A tyrosine set in a strand, with acidic side chains nearby, marks the binding site on this target, a DUF866 domain-containing protein (possibly just one domain of it) from the tapeworm Hymenolepis diminuta. All structures and binding effects described here are computed, and only experiments could confirm them.

Target sequence: MEARESTLSRPILACSSSSDLYALPRSFGFAAIGVGALYRVLQIFISNRMPNFELLFSAQLANVKEILPPNVDTDWFIKVKCTNCGEIHDKFVSVNSKETIPIKGCRSSVNMYLKCKFCYRELTADIIEDSIKPYTGDDSGQYRPIARFSCNGLEPVEFSIRDGWQVTSSSTNETVFSDVDLSSGEWTDYDDNAGICLEIMEIQTNFKLVK

Starting binder sequence: SESRRAKRIFRELLRPAIVLLFRNKGDPRAVERARRQFRERLLARVSDPEVREELLDKFERMFDRLVRRVRKLAAQQ

Modelled complex:
């Protein structure tokens, strides 16, 4: 059966003997539908089995054209909740697109692996490389998705904002500030070329399940 | 709310300090003047001691970073 060819955005349905049981819908009846329709139902079912979570970002902006998140090949820190036992793990864990943690019995790998310390279920997460979106001046005051995670057995509950951000001035010179640290929930600088202050304030993040 | 008011006051007072800093290219007298003016104006508008301390700490951290940046820019001339 054809799965998505990209390992970076593909759900990891085939990587565990027990997770192979997740690939089949409970009410799916092969005898009731034709071969072509069966293929489409299986592809829709497979593509929708692994939950994705959008990382939402909001801030109040002054004189900022664009905020670009850090590269996915850097450490992104999240707190996770096990979906089996419901316990939240208090420590931040890193997710990095360069991490290729092999899963026993599978040929594919994951960006983050954790065994739940409460119920011992395997938890994994991938950061989806092509999901990165900038936060723009027009977005000011509104939540917008800036990244997406593919999760198995967990849901992310908190994101740790750190350094590595890029900020572009709204001035016609489009002055760029690199390696910006947003960890305090705000940032201010001066665009000397344009004689204006740039402000990022009231930074908030949240996760939203994507069906 | 009191938190929203304190944040608005902080931004109103921060901007002039930043402008003073950069237009004077990080001159030590301008740095000292900007810090003193911010503190004086903050104390005049915010009475809660915990909020004062929080905003002063935030200002000093932000301003110290900006002083370093403007001085790097001046040294490149």
């Amino acid at each position: 059966m054809e799965a998505r060819e990209s390992t970076l955005s593909r759900p990891i349905l085939a990587c565990s003997s027990s997770s192979d049981l997740y690939a089949l819908p409970r009410s799916f009846g092969f005898a009731a539908i034709g071969v072509g329709a069966l293929y489409r139902v299986l592809q829709i079912f497979i593509s929708n089995r692994m939950p994705n979570f959008e990382l939402l970002f909001s801030a109040q902006l002054a004189n900022v054209k664009e905020i670009l998140p850090p590269n996915v090949d850097t450490d992104w820190f999240i707190k996770v909740k096990c979906t089996n036992c419901g316990e939240i793990h208090d420590k931040f864990v890193s997710v990095n697109s360069k991490e290729t943690i092999p899963i026993k019995g599978c040929r594919s790998s994951v960006n983050m692996y954790l065994k739940c310390k409460f119920c011992y279920r395997e938890l994994t997460a991938d950061i989806i490389e092509d999901s990165i979106k900038p936060y723009t001046g027009d977005d000011s005051g509104q939540y917008r998705p800036i990244a997406r995670f593919s999760c198995n057995g967990l849901e992310p509950v908190e994101f740790s904002i750190r350094d590595g951000w890029q900020v572009t001035s709204s001035s016609t010179n489009e002055t760029v500030f690199s390696d910006v640290d947003l960890s305090s929930g705000e940032w201010t600088d001066y665009d000397d070329n344009a004689g204006i202050c740039l402000e990022i304030m009231e930074i908030q993040t949240n996760f939203k399940l994507v069906k | 709310s009191e938190s929203r008011r304190a944040k608005r006051i902080f931004r109103e007072l921060l901007r002039p300090a930043i402008v003073l800093l950069f237009r004077n290219k990080g001159d030590p007298r301008a740095v000292e003047r900007a810090r003193r003016q911010f503190r004086e104006r903050l104390l005049a508008r915010v009475s809660d001691p915990e909020v004062r301390e929080e905003l002063l700490d935030k200002f000093e951290r932000m301003f110290d970073r900006l002083v370093r940046r403007v001085r790097k820019l001046a040294a490149q001339q």

The 77-residue minibinder uses its first and third helices to meet that tyrosine, Tyr190, and a surface that includes the target's Glu186, Thr188, Asp189, Cys197, Glu199 and Met201. Every replacement is made in the binder, and each variant is built from and compared with the best design so far, initially the starting design.

## Variant 1: positions 14 and 65

What does Leu14Ser + Arg65Ile do? The modelled interface deteriorates sharply, and the binder has no reliable placement. Leu14 rested against the target's Thr188, while Arg65 hydrogen-bonded to that residue's backbone and formed a salt bridge with Asp189. Serine offers less packing surface and isoleucine can make neither polar interaction, so either replacement could be responsible.

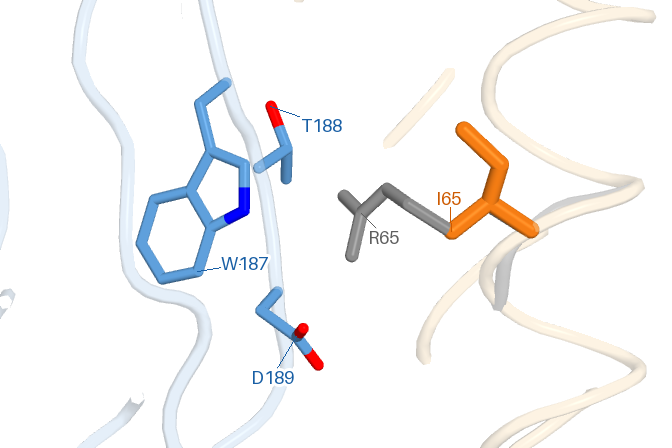
Arg65Ile overlaid on the earlier pose near Trp187, Thr188 and Asp189, with the old side chain gray, the new one orange and target residues blue. Here and below, any dashes link polar atoms that lie close in one sampled model; the description keeps to bonds found in a majority of the models.

## Variant 2: positions 58 and 69

How does Lys58Gln + Arg69Gly fare? It is a much poorer predicted binder, with no dependable pose. Lys58 paired with the target's Glu186, and Arg69 paired with Asp189 while hydrogen-bonding to the Tyr190 backbone. Both positive charges are gone, and glycine may also loosen the third helix.

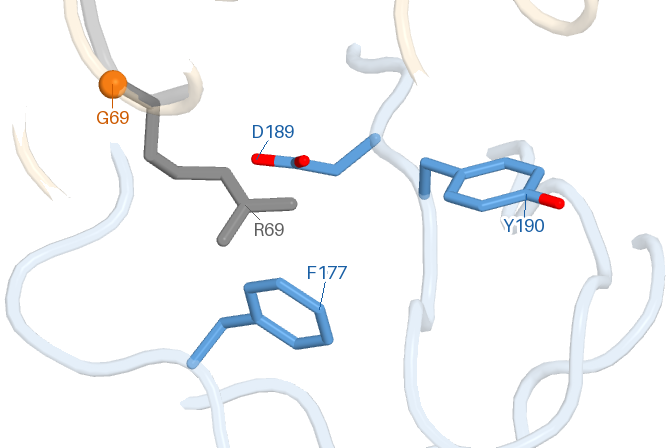
Arg69Gly superimposed on the earlier pose, with the target's Phe177, Asp189 and Tyr190.

## Variant 3: positions 22 and 65

Where does Phe22Met + Arg65Pro stand? It comes out far behind in the prediction, and its position on the target is uncertain. Methionine lacks the flat ring that Phe22 laid against the target's Tyr190. Proline gives up Arg65's bonds to Thr188 and Asp189 and, having no backbone NH, may disrupt the helix.

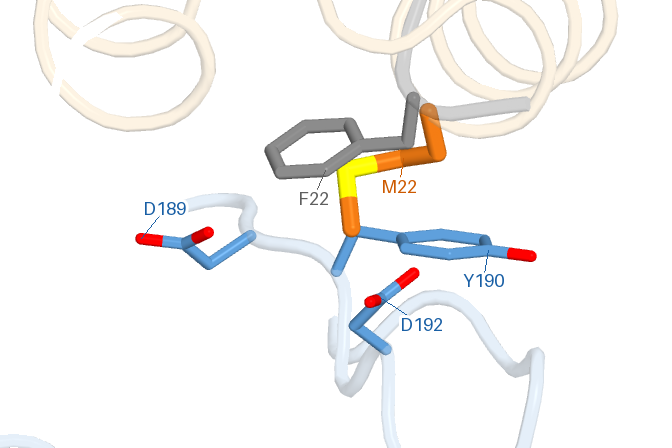
Phe22Met overlaid on the earlier pose beside the target's Asp189, Tyr190 and Asp192.

## Variant 4: positions 11 and 19

What follows from Arg11Ile + Val19Tyr? This variant is expected to be a much weaker binder, and no convincing complex emerges. Arg11 lay against the target's Met201, and Val19 only grazed Tyr190 and Cys197. Isoleucine may be too short to reach the methionine, or tyrosine too bulky for position 19.

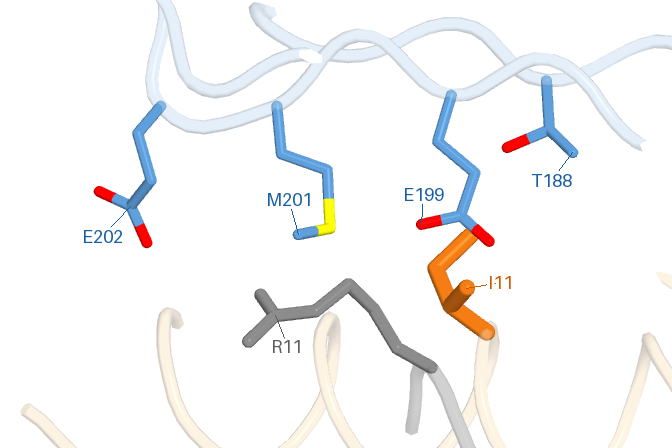
Arg11Ile with the target's Thr188, Glu199, Met201 and Glu202.

## Variant 5: positions 22 and 65

What is the effect of Phe22Tyr + Arg65His? The modelled interface deteriorates greatly, leaving the pose unresolved. Tyrosine keeps the ring that met the target's Tyr190 but adds a hydroxyl that needs room. Histidine, shorter than arginine and mostly neutral, is probably a poor substitute in the bonds to Thr188 and Asp189.

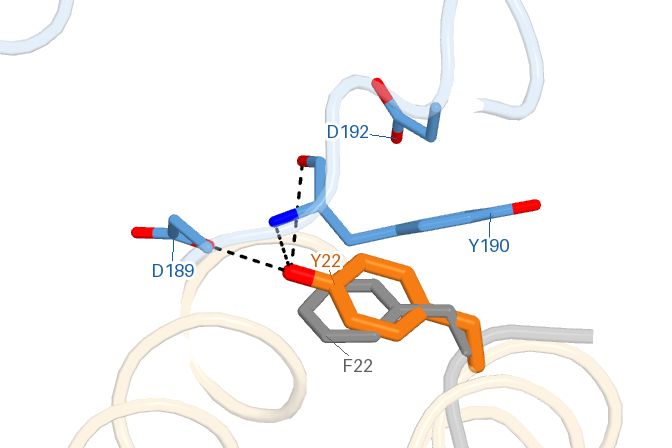
Phe22Tyr near the target's Asp189, Tyr190 and Asp192.

## Variant 6: positions 18 and 69

How does Ile18Leu + Arg69Tyr compare? It falls far behind in the prediction and cannot be placed with confidence. Ile18 nestled among the target's Thr188, Tyr190 and Cys197, where leucine's different branching may fit less well. Tyrosine at 69 cannot reproduce the salt bridge to Asp189, which could also explain the loss.

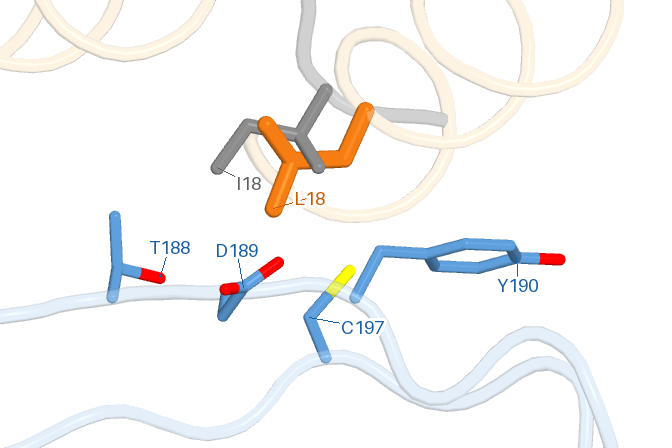
Ile18Leu among the target's Thr188, Asp189, Tyr190 and Cys197.

## Variant 7: positions 19 and 58

What happens with Val19Ala + Lys58Ala? The result is a far poorer predicted binder without a settled pose. Val19 had only slight contact with the target's Tyr190 and Cys197, whereas Lys58 lay along Glu186 and paired with its charge. Losing the lysine is the more obvious explanation, though the valine's share is unknown.

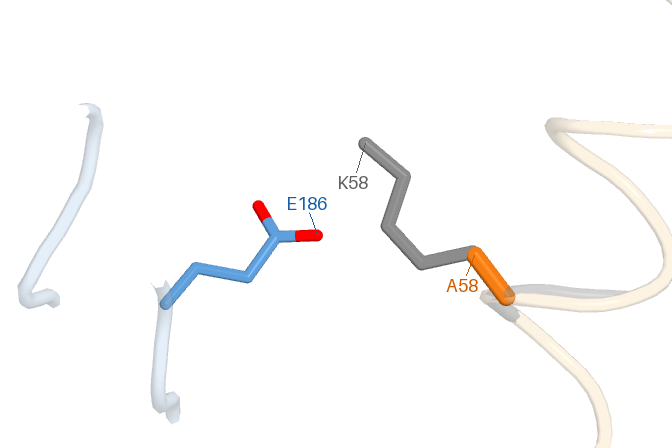
Lys58Ala superimposed on the earlier pose, next to the target's Glu186.

## Variant 8: positions 23 and 65

What does Arg23Leu + Arg65Lys bring? The variant is expected to be a weaker binder, though the drop is smaller than the earlier ones. Arg23 had no lasting target contact, and Leu23 just brushes Tyr190. Lys65 keeps the positive charge but loses the bonds to the target's Thr188 and Asp189, merely grazing Asp181. This suggests that arginine's reach and broad hydrogen-bonding tip matter as well as its charge.

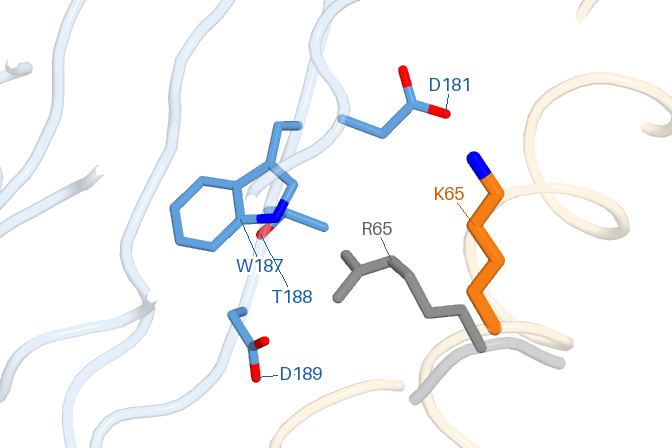
Arg65Lys with the target's Asp181, Trp187, Thr188 and Asp189.

## Variant 9: positions 15 and 22

How does Arg15Gly + Phe22Leu turn out? The modelled interface deteriorates severely, and no trustworthy arrangement remains. Glycine removes the side chain that lay against the target's Glu199 and formed a salt bridge with it. Leucine stays hydrophobic but offers Tyr190 no aromatic face, so both replacements may cost something.

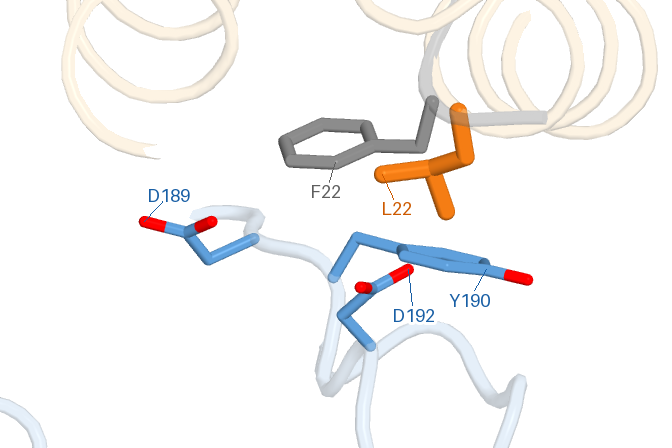
Phe22Leu overlaid on the earlier pose near the target's Asp189, Tyr190 and Asp192.

## Variant 10: positions 28 and 62

What comes of Pro28Asp + Met62Arg? It is a much poorer predicted binder, with an undetermined pose. Pro28, in the second helix, had no persistent target contact, and Met62 leaned on the target's Glu186. Arginine would seem to suit that acidic neighbor, so the contacts do not explain this result.

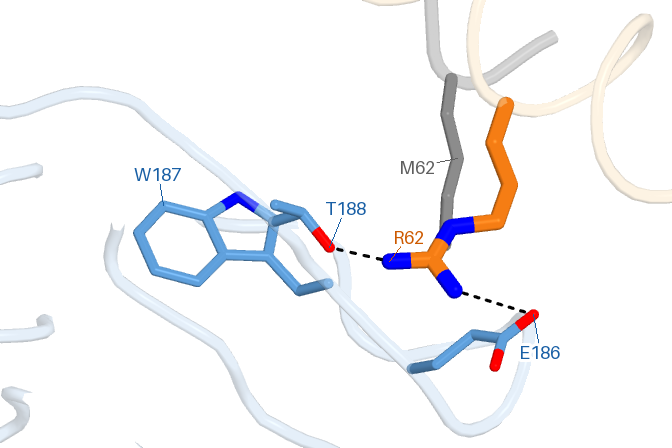
Met62Arg beside the target's Glu186, Trp187 and Thr188.

## Variant 11: positions 19 and 66

Where does Val19Thr + Leu66Ile land? Far behind in the prediction, with no reliable docking. Threonine adds polarity where Val19 skimmed the target's Tyr190 and Cys197. Isoleucine branches closer to the backbone than Leu66, which rested against Asp189, and suits a helix less well. These modest contact changes do not readily account for so large a loss.

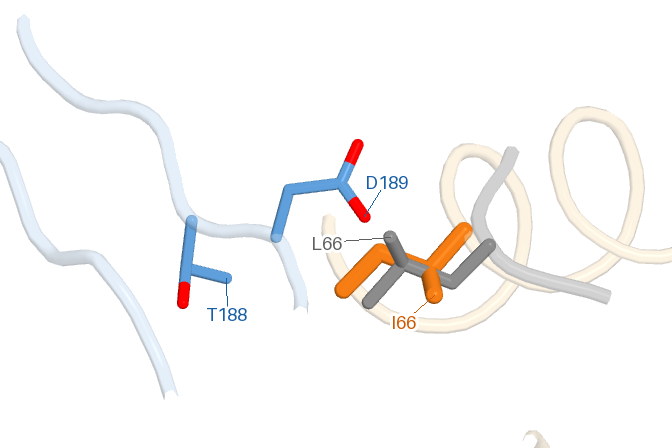
Leu66Ile near the target's Thr188 and Asp189.

## Variant 12: positions 15 and 65

What does Arg15Tyr + Arg65Val change? A much weaker binder is expected, and its placement is unclear. The arginines formed salt bridges from separate helices, Arg15 with the target's Glu199 and Arg65 with Asp189. Neutral side chains can keep neither, and valine cannot donate Arg65's hydrogen bond to Thr188.

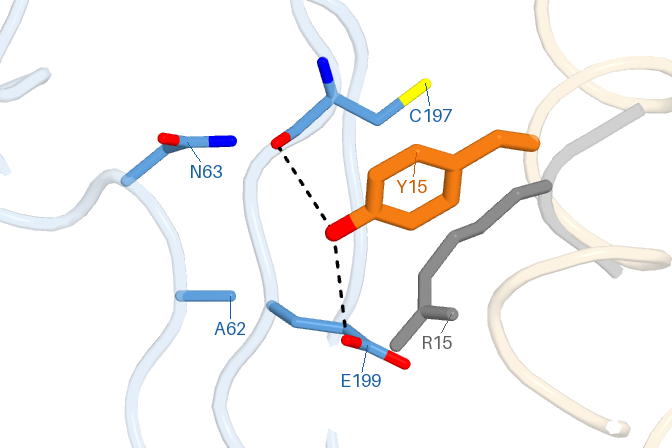
Arg15Tyr with the target's Ala62, Asn63, Cys197 and Glu199.

## Variant 13: positions 19 and 22

How does Val19Asp + Phe22Asn perform? The modelled interface deteriorates drastically, with no stable pose emerging. Both original side chains offered nonpolar surface to the target's Tyr190, Phe22 substantially and Val19 marginally. Small polar groups probably cover that ring poorly, and aspartate brings negative charge to an already acidic site.

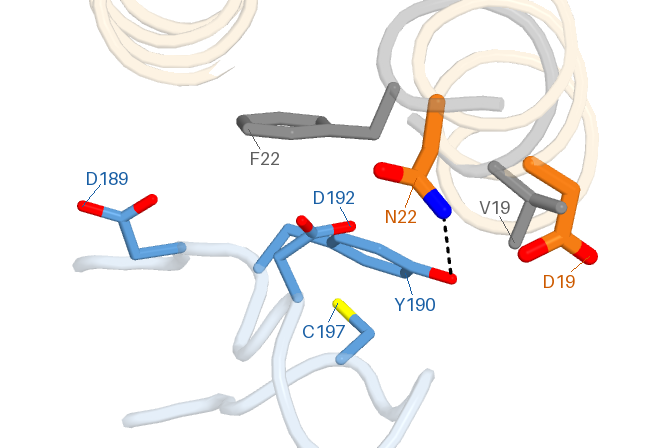
Val19Asp and Phe22Asn near the target's Asp189, Tyr190, Asp192 and Cys197.

## Variant 14: positions 15 and 65

What results from Arg15Gln + Arg65Glu? This is a far poorer predicted binder, and its orientation is uncertain. Glutamine can hydrogen-bond but lacks the charge with which Arg15 met the target's Glu199. Glutamate reverses the charge at 65, probably turning attraction to Asp189 into repulsion.

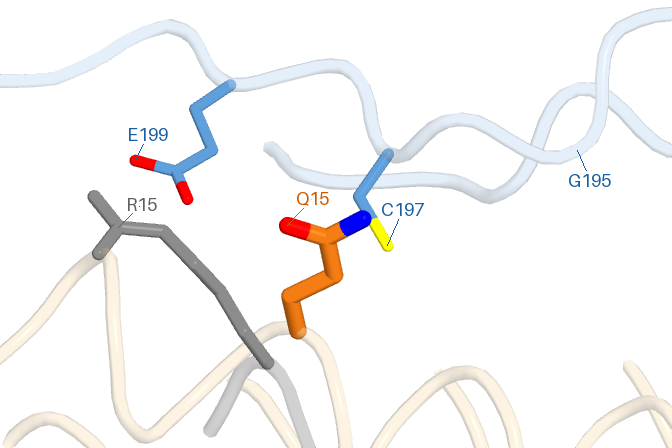
Arg15Gln beside the target's Gly195, Cys197 and Glu199.

## Variant 15: positions 14 and 58

How does Leu14Glu + Lys58Leu measure up? It comes out far behind in the prediction. Glu14 retains leucine's contact with the target's Thr188 but puts a negative charge close to Glu199. Leu58 still lies against Glu186, without the salt bridge. Elsewhere, the binder's Met62 no longer rests against Glu186, nor Arg69 against Asp189. Keeping contact at the replaced positions appears insufficient when the charges are poorly matched.

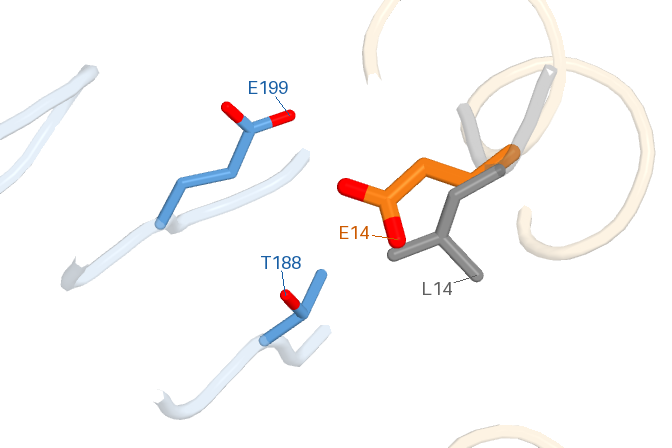
Leu14Glu with the target's Thr188 and Glu199.

## Variant 16: positions 10 and 11

What does Phe10Tyr + Arg11Tyr do? The modelled interface improves, and this becomes the best design so far, with both replacements carried forward. Arg11 lay against the target's Met201, whereas Tyr11 spreads across both Met201 and Glu199. Position 10 makes no sustained target contact before or after, and the binder's Met62 loses its contact with Glu186. A broad ring covering the methionine plausibly explains the gain, although neither tyrosine is tested alone.

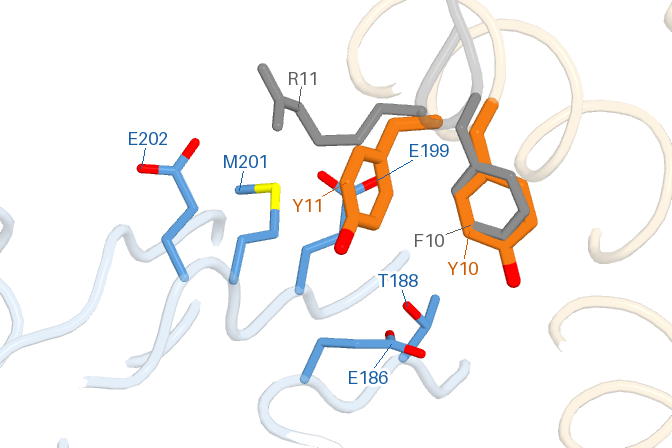
Phe10Tyr and Arg11Tyr with the target's Glu186, Thr188, Glu199, Met201 and Glu202.

## Variant 17: positions 14 and 62

How does Leu14Arg + Met62Gln fare? It is a better predicted binder than the design with the two new tyrosines, and it takes over as the best design so far. Arg14 preserves leucine's contact with the target's Thr188 and adds salt bridges to Glu186 and Glu199. Met62 only grazed Thr188, but Gln62 settles against it and hydrogen-bonds to its backbone.

The binder's tyrosines also gain contacts: Tyr10 now lies against Glu186 and hydrogen-bonds to it, and Tyr11 hydrogen-bonds to Glu202. Position 14 seems to suit a long, positive side chain, consistent with the earlier losses involving serine and glutamate, but the credit cannot be divided between Arg14 and Gln62.

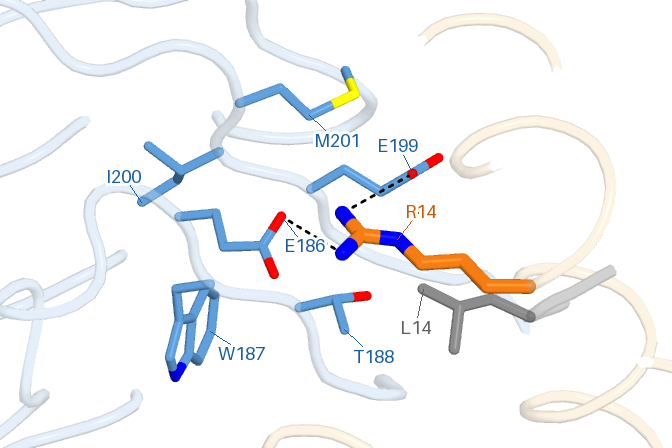
Leu14Arg among the target's Glu186, Thr188, Glu199 and Met201.

## Variant 18: positions 23 and 37

What is the effect of Arg23Gln + Gln37Lys? The modelled interface is essentially unchanged, so neither replacement is kept. Arg23 brushed the target's Tyr190 and Gly195 in the best design so far, and Gln23 brushes only Tyr190. Position 37, in the second helix, has no regular target contact with either side chain. Both positions probably lie too far out to matter much.

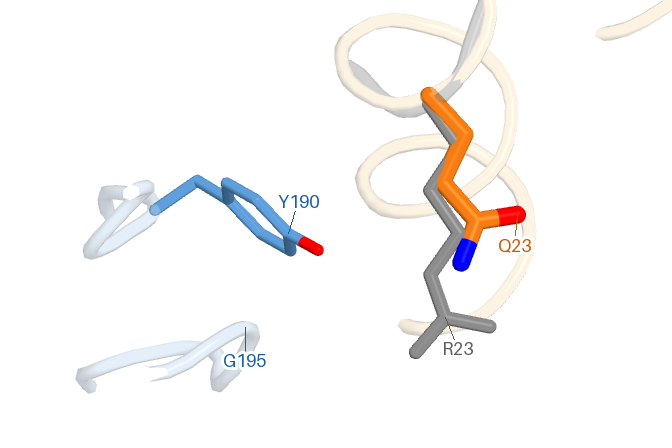
Arg23Gln near the target's Tyr190 and Gly195.

## The resulting design

The best design overall is variant 17, carrying Phe10Tyr + Arg11Tyr + Leu14Arg + Met62Gln. It is expected to be a much stronger binder than the starting design, and its interface is modelled with confidence.

Final binder sequence: SESRRAKRIYYELRRPAIVLLFRNKGDPRAVERARRQFRERLLARVSDPEVREELLDKFERQFDRLVRRVRKLAAQQ

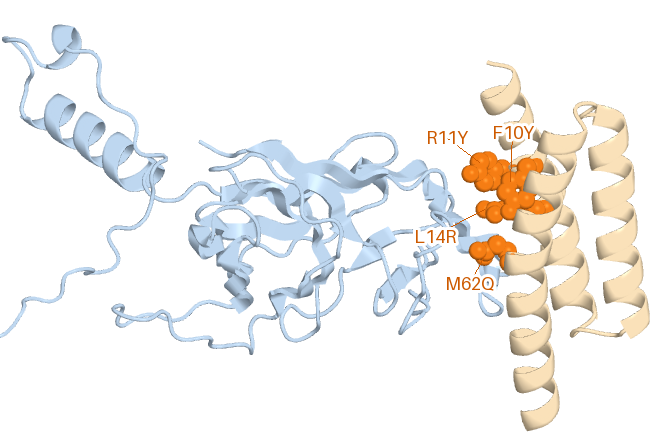
The whole final complex, with the target pale blue, the binder pale orange and side chains that differ from the start shown as orange spheres.

## What this target wants

The predictions favor positive side chains placed directly against the target's acidic ones. On the binder's first helix, Lys7 meets Glu202, Arg14 spans Glu186 and Glu199, and Arg15 pairs with Glu199. On the third, Lys58 meets Glu186, while Arg65 and Arg69 share Asp189. Hydrogen-bond donors are also favored along the target's strand, with Gln62 and Arg65 reaching the Thr188 backbone and Arg69 the Tyr190 backbone.

For close packing, the preferred design has Ile18 among the target's Thr188, Tyr190 and Cys197, Phe22 against Tyr190, and Leu66 against Asp189. Tyrosines at binder positions 10 and 11 combine ring contact with hydrogen bonding, Tyr10 at Glu186 and Tyr11 at Met201 and Glu202.

The predictions disfavor acidic residues facing this site, removal of the salt-bridging side chains, and glycine or proline in the contacting helices. Even conservative replacements at binder positions 18, 19, 22, 65 and 66 appear only in variants that come out behind. Because all replacements are tested in pairs, these preferences remain inferences about individual positions.